# Editing a nanobody against a DUF732 domain-containing protein

The target was a DUF732 domain-containing protein from Nocardiopsaceae.

Target sequence: MRALTATLAALALTAATACGNSGPDLPEHEQAFLDALYEDAKQAGSGIHGLGDQDNLDLGYAVCEDLADGMAPTDVVASLQPAGEETPISKVASSLVGHADVYLCDTDE

Starting nanobody, numbered sequentially along the chain: DVQLQASGGGSVQAGGSLRLSCVASQNISSFSSMGWYRQVPGSQRERVALILPRATVEAGSVEGRFTISRDNAKNSIYLQMNNLKPEDSAVYYCRAHRSRSYWGQGTQVTVSS

Co-folded model of the target and the binder:
Amino acid sequence: MRALTATLAALALTAATACGNSGPDLPEHEQAFLDALYEDAKQAGSGIHGLGDQDNLDLGYAVCEDLADGMAPTDVVASLQPAGEETPISKVASSLVGHADVYLCDTDE
Amino acid sequence: DVQLQASGGGSVQAGGSLRLSCVASQNISSFSSMGWYRQVPGSQRERVALILPRATVEAGSVEGRFTISRDNAKNSIYLQMNNLKPEDSAVYYCRAHRSRSYWGQGTQVTVSS
Repeated sequence: MRALTATLAALALTAATACGNSGPDLPEHEQAFLDALYEDAKQAGSGIHGLGDQDNLDLGYAVCEDLADGMAPTDVVASLQPAGEETPISKVASSLVGHADVYLCDTDE
Repeated sequence: DVQLQASGGGSVQAGGSLRLSCVASQNISSFSSMGWYRQVPGSQRERVALILPRATVEAGSVEGRFTISRDNAKNSIYLQMNNLKPEDSAVYYCRAHRSRSYWGQGTQVTVSS
């Protein structure tokens, strides 16, 4: 009857996942937000990483609170874009709102 | 727990200025963000200013007329409101965030033409 000789080479994948951007005790969804934001900031020429990881997370959660209060996403974007000069935040405001909605806003009410 | 006390509202003629204050019962350097919001009855609440440890953002809708600031020694944030217009009339609220949001009671701003 069937003899399945499956030779599974057990690859001990010691891939160094520790070289990911997971900071100590940073939840995966928060790291995913930062990774997505910083990738988009690179393409937009925004220096938003200079605020630091925690300030960018705090900004993302402030966006979440505005969305939960019923602000339309386009109005939240506009609230991050002051009149006049471009800022690191204003350059990525649309991306920041979108990534906060995806990664931050449905975790821990 | 955290308590926020907003003050400084009142009635003013168009073109005038007001300074709102929000005093926290705890050290404000422990909050991840603080901000000022306004609401007219029947409308959505609008954020007009946000302050982070190293950045401030004022909404485009206030056209550069409002400035948020912080004084850690007084556990306070402020909203300087210049060149006030009738459409700035609203109840203004401060908010602070640390793991959850805390809201102050509102202070009424009324701008007469």

All structures, and all verdicts on whether an edit helped, hurt or left binding alone, were computed rather than measured.

## Trial 1: R95N

Arg95, in the binder's CDR3, formed a salt bridge with target Glu65 and was changed to asparagine. Predicted binding was weaker, and the starting design remained the incumbent. The variant could not be placed reliably on the target. Asparagine is shorter and neutral, so the likely cost was the charge pairing with Glu65.

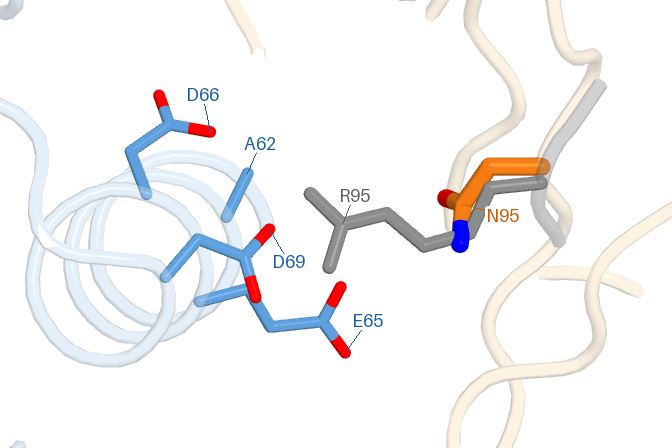
R95N with the old side chain in gray, the new one in orange, and target Ala62, Glu65, Asp66 and Asp69 in blue. The close-ups each come from a single predicted structure, whose polar contacts are dashed; the text follows the consensus of the predictions, so the two can differ.

## Trial 2: S32T and L52I

In the binder, CDR1 Ser32, which rested against target Asp58, became threonine, and CDR2 Leu52, which lay against target Leu59, became isoleucine. The pair was predicted to strengthen binding greatly, and both edits were carried forward.

Thr32 kept the contact with Asp58, while Ile52 settled against target Asp55. Elsewhere, binder Tyr37 gained packing against target Asp66, binder Arg54 against Asp55, and binder Arg95 added a salt bridge to target Asp69. The beta-branched side chains may have seated the whole interface better, though neither edit could be credited alone.

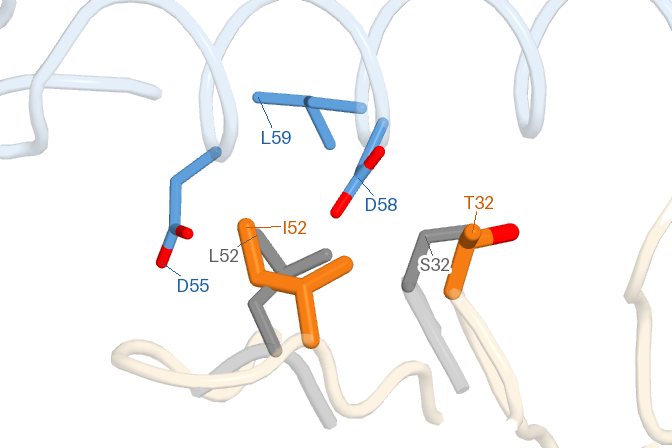
L52I and S32T beside target Asp55, Asp58 and Leu59.

## Trial 3: R54S and R95N

Binder Arg54, which packed against target Asp55 and hydrogen-bonded to it through its own backbone, became serine. Binder Arg95, now salt-bridged to target Glu65, Asp66 and Asp69, became asparagine. Predicted binding was much weaker than the incumbent's.

Ser54 kept the backbone bond and added a side-chain hydrogen bond to Asp55, but Asn95 made no lasting contact. In the binder's framework, Tyr37 lost its packing against Asp66, while Arg45 paired with Asp69 and Gln44 met target Gly70. Those gains apparently could not replace the Arg95 network, although R54S may have shared the blame.

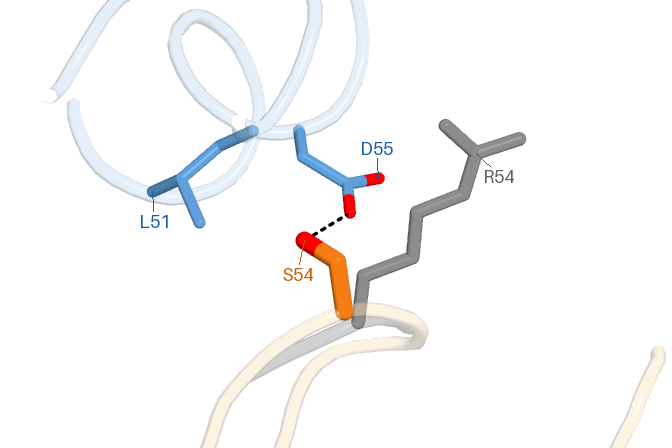
R54S with target Leu51 and Asp55.

## Trial 4: A59G and R95G

Glycine replaced both binder Ala59, a CDR2 residue lying against target Ser79, and binder Arg95, the partner of target Glu65, Asp66 and Asp69. These edits were predicted to weaken binding sharply and were dropped. No dependable model of the complex emerged. Glycine has no side chain to offer the acidic cluster, and the added backbone flexibility may also have loosened both segments.

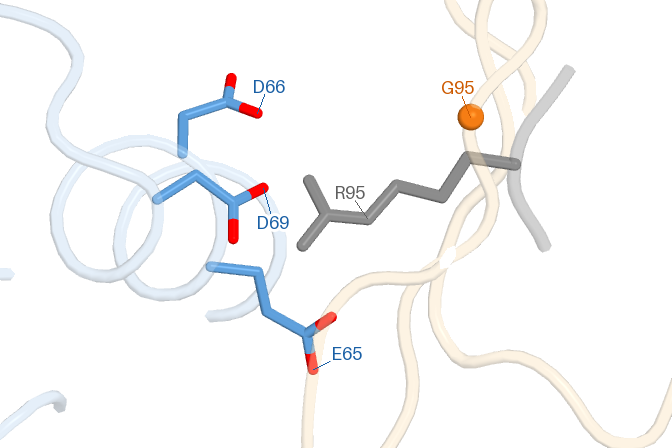
R95G facing target Glu65, Asp66 and Asp69.

## Trial 5: L50T and V57I

In the binder's CDR2, Leu50, which touched target Ala62, became threonine, and Val57, which sat against target Leu80 and Ile89, became isoleucine. Predicted binding came out far weaker, so the incumbent stood. The variant's position was too uncertain to assign contacts. Threonine could have left a nonpolar contact underfilled, or isoleucine could have crowded its neighbors.

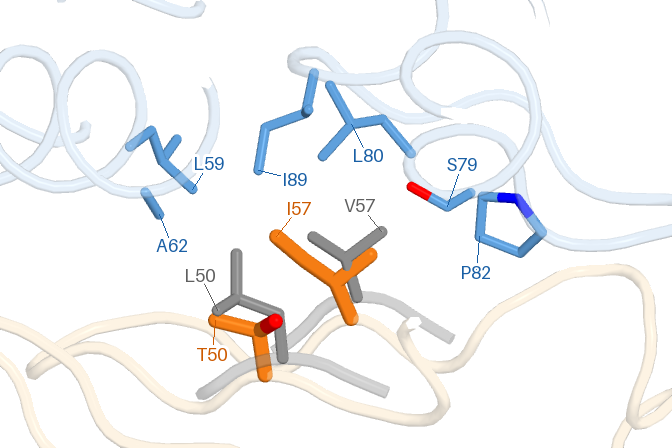
V57I and L50T among target Leu59, Ala62, Leu80 and Ile89.

## Trial 6: R95N

Binder Arg95 was changed to asparagine alone, this time in the design carrying Thr32 and Ile52. Besides its salt bridges to target Glu65, Asp66 and Asp69, the arginine packed against Glu65 and hydrogen-bonded to its backbone. The edit was predicted to weaken binding greatly and was discarded.

No reliable bound arrangement was found. R95N was thus enough for a large loss without the R54S of trial 3, probably because a short amide can neither span nor neutralize a cluster of carboxylates.

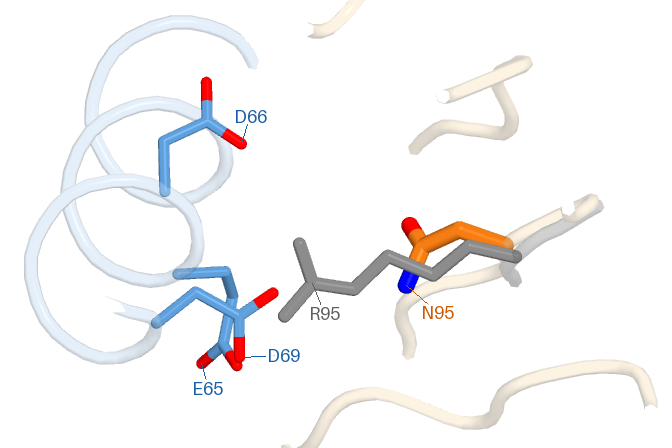
R95N opposite target Glu65, Asp66 and Asp69.

## Trial 7: L50Y

Tyrosine took the place of binder Leu50, which contacted Ala62 on a target helix. The result was much weaker predicted binding, and leucine stayed. The new contacts could not be established. An alanine lets a partner approach a helix closely, so there may have been little room for a rigid aromatic ring and its hydroxyl.

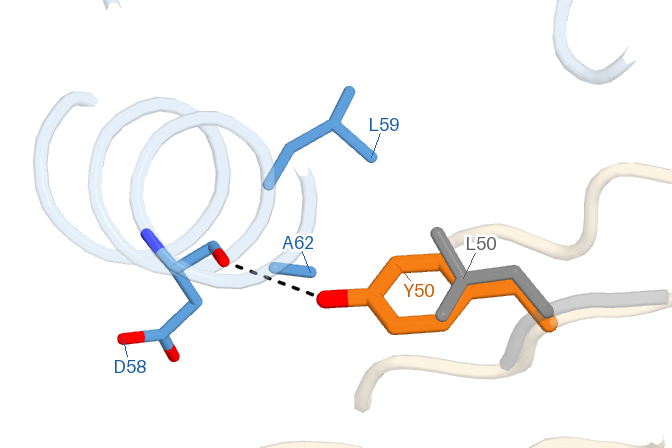
L50Y near target Asp58, Leu59 and Ala62.

## Trial 8: H97K and S101T

In the binder's CDR3, His97, which leaned on target Glu65, became lysine, and Ser101, which hydrogen-bonded to the same glutamate, became threonine. Predicted binding was essentially unchanged, and the incumbent was kept.

Lys97 retained the packing and added a salt bridge to Glu65, Thr101 preserved the hydrogen bond, and binder Arg45 paired with target Asp69. The extra salt bridges brought no evident benefit. Perhaps binder Arg95 already served these acids, or the cost of stripping water from more charges canceled the gain.

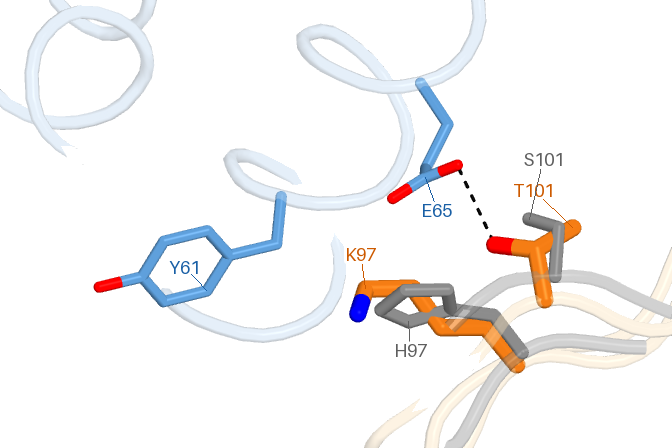
H97K and S101T with target Tyr61 and Glu65.

## Trial 9: I52D and E58A

Binder Ile52, packed against target Asp55, became aspartate. Binder Glu58, also in CDR2, only grazed target Ser79, Gln81 and Pro82 and became alanine. Together they were predicted to weaken binding severely, and neither was kept.

The complex had no well-defined geometry. A carboxylate in place of a hydrophobic side chain next to Asp55 would plausibly be repelled, although a contribution from E58A could not be excluded.

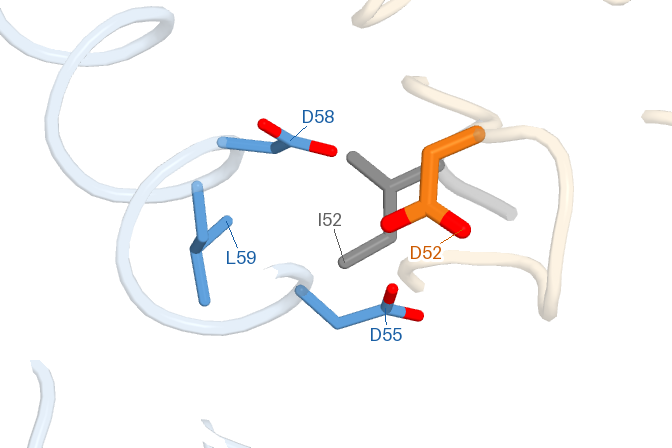
I52D, with the variant laid onto the earlier design's pose, near target Asp55, Asp58 and Leu59.

## Trial 10: S33G and S101N

Binder Ser33, a CDR1 residue in marginal contact with target Ala62, became glycine, and binder Ser101, hydrogen-bonded to target Glu65, became asparagine. Predicted binding was far weaker, leaving the incumbent in place.

The variant found no convincing position, and the modest contacts of the old residues did not readily explain so large a loss. Glycine may have loosened CDR1, or asparagine may have fitted poorly where a small hydroxyl had served.

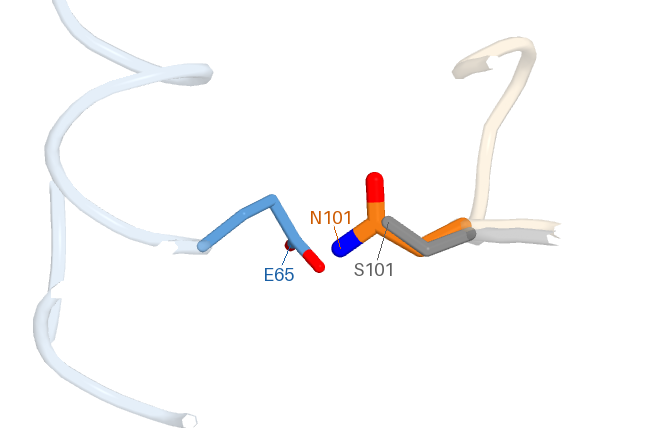
S101N and target Glu65, with the variant superimposed on the earlier design's pose.

## Trial 11: T32N

Binder Thr32, which lay against target Asp58, was changed to asparagine. Predicted binding was stronger, and the variant became the incumbent. Asn32 kept the packing and added a hydrogen bond to Asp58. Its amide extends farther than threonine's hydroxyl, and that reach toward the carboxylate was the likely source of the gain.

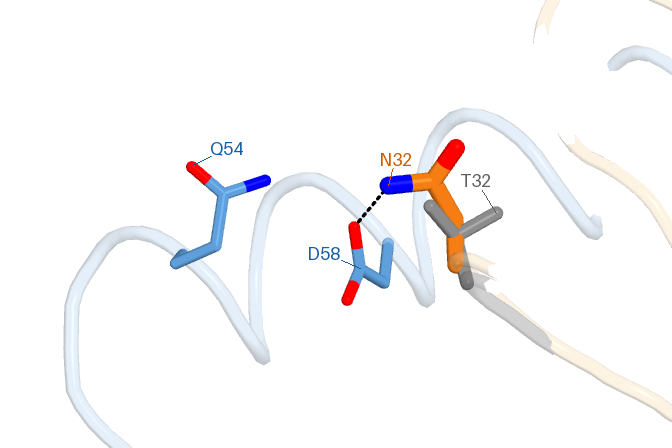
T32N beside target Gln54 and Asp58.

## Trial 12: L50F

Binder Leu50, still resting on target Ala62, was replaced with phenylalanine. This edit was predicted to weaken binding by a wide margin and was set aside. No trustworthy contacts could be read from the model. Since phenylalanine lacks tyrosine's hydroxyl and also fared badly, the bulk or flat shape of the ring was probably the shared problem.

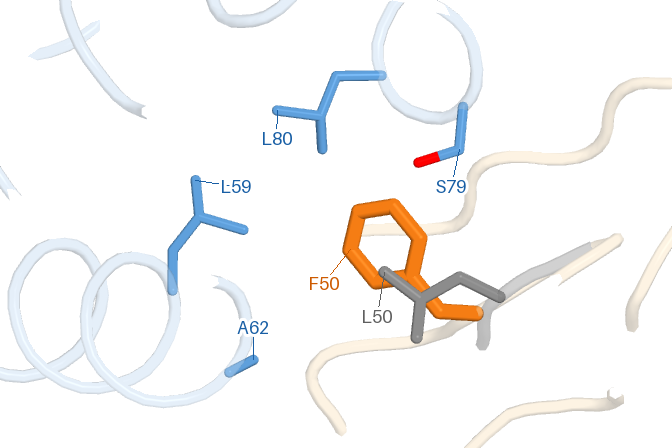
L50F among target Leu59, Ala62, Ser79 and Leu80.

## Trial 13: N32K and R54N

Binder Asn32, which packed against and hydrogen-bonded to target Asp58, became lysine. Binder Arg54, which contacted target Asp55 and hydrogen-bonded to the backbone of target Gly50 and Leu51, became asparagine. The pair was predicted to strengthen binding and gave the new incumbent.

Lys32 lay against Asp58 with no hydrogen bond or salt bridge. Asn54 gave up Gly50 and Leu51, kept the packing and backbone hydrogen bond to Asp55, and added a side-chain bond to it. A closer fit to Asp55 and a general attraction between lysine and the acidic surface may have outweighed the lost bonds, but the effects could not be separated.

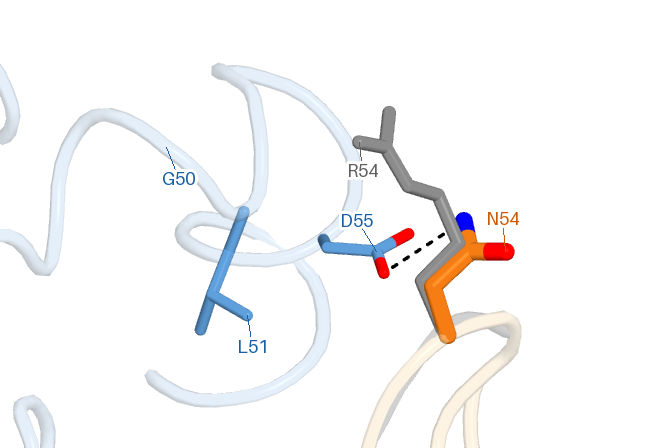
R54N with target Gly50, Leu51 and Asp55.

## Trial 14: S101R

Arginine replaced binder Ser101, a hydrogen-bond partner of target Glu65. Predicted binding was weaker, so serine was retained.

Arg101 packed against Glu65, bonded to its backbone and formed a salt bridge with target Asp69. However, binder Arg95 lost its bond to the Glu65 backbone, binder Gln44 lost its bond to the Asp69 backbone, and binder Ile52 lost a contact it had been making with target Leu59. The new arginine appeared to compete for partners already in use and to shift the binder.

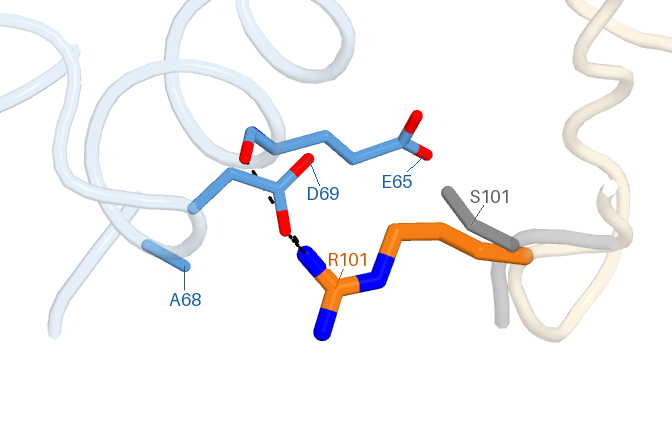
S101R near target Glu65, Ala68 and Asp69.

## Trial 15: L50I and V57P

Binder Leu50, against target Ala62, became isoleucine, and binder Val57, against target Leu80, became proline. With both edits, predicted binding was much weaker, and the incumbent held. The bound orientation was left unresolved. Proline removes a backbone hydrogen-bond donor and could have distorted CDR2, while isoleucine branches closer to the backbone than leucine and may have fitted differently.

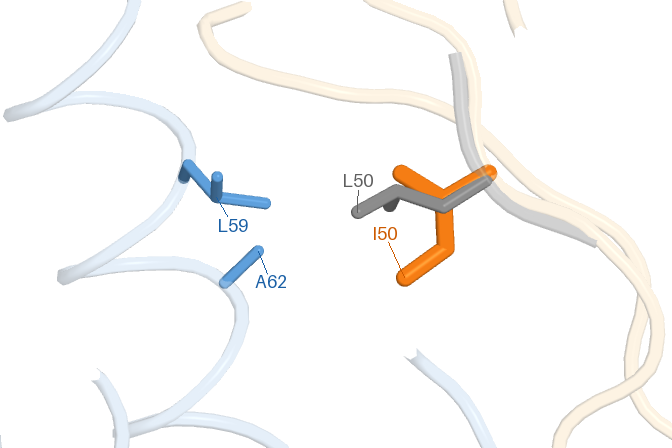
L50I, with the variant overlaid on the earlier design's pose, beside target Leu59 and Ala62.

## Trial 16: K32R and P53H

Binder Lys32, which touched target Asp58, became arginine, and CDR2 Pro53, which sat against target Asp55, became histidine. Predicted binding stayed about level, and neither edit was adopted.

Arg32 formed a salt bridge with Asp58 and packed against both it and target Tyr61. His53 only brushed Asp55 and Asp58, and binder Asn54 lost its packing against Asp55. A gain in CDR1 may have been offset by a looser CDR2.

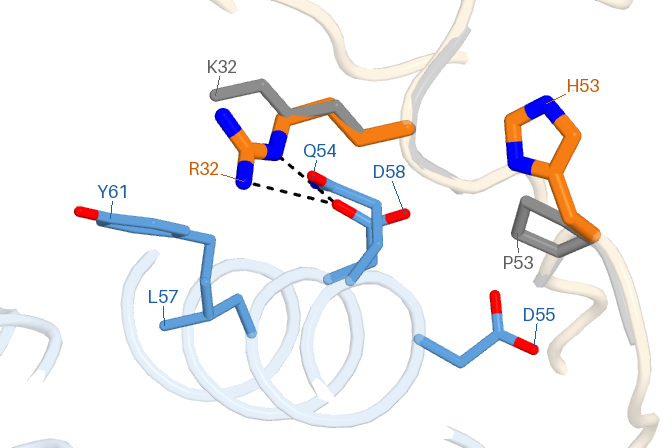
K32R and P53H with target Asp55, Asp58 and Tyr61.

## The final design: S32K, L52I and R54N

The best design was the incumbent from trial 13, whose predicted binding was far stronger than the starting design's and whose interface was modelled with confidence.

Final sequence: DVQLQASGGGSVQAGGSLRLSCVASQNISSFKSMGWYRQVPGSQRERVALIIPNATVEAGSVEGRFTISRDNAKNSIYLQMNNLKPEDSAVYYCRAHRSRSYWGQGTQVTVSS

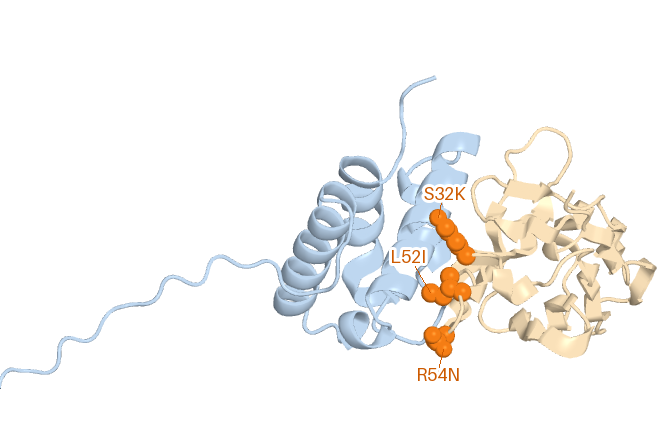
The whole final complex, with the target in pale blue, the binder in pale orange and the side chains that differ from the start as orange spheres.

## What the predictions favor

The target offered an acidic helical surface, and the predictions favored a long, positive side chain at binder position 95, where arginine engaged target Glu65, Asp66 and Asp69. Every variant lacking it fared worse. Binder His97 and a small hydroxyl at position 101 supported the Glu65 contact. The binder's framework also contributed, though these positions were never edited: Tyr37 and Arg47 met target Asp66, Arg47 also met target Ser79, Gln44 bonded to the target backbone at Asp69 and Gly70, and Gly60 did so at Gln81.

Around target Asp55 and Leu59, the favored binder combination was hydrophobic Ile52, compact Pro53 and hydrogen-bonding Asn54. Opposite target Asp58, asparagine beat threonine at binder position 32, and lysine or arginine was accommodated alongside other edits. The nonpolar contacts were best served by binder Leu50 against target Ala62 and binder Val57 against target Leu80, with small binder Ala59 beside target Ser79.

The predictions disfavored aromatic rings at binder position 50 and, on the less certain evidence of paired edits, other changes at 50 and 57, an acid at 52 and new glycines. Extra positive charge was not automatically useful on this acidic target: designs with added salt bridges fared no better, or worse, when the acids were already engaged or existing contacts were lost.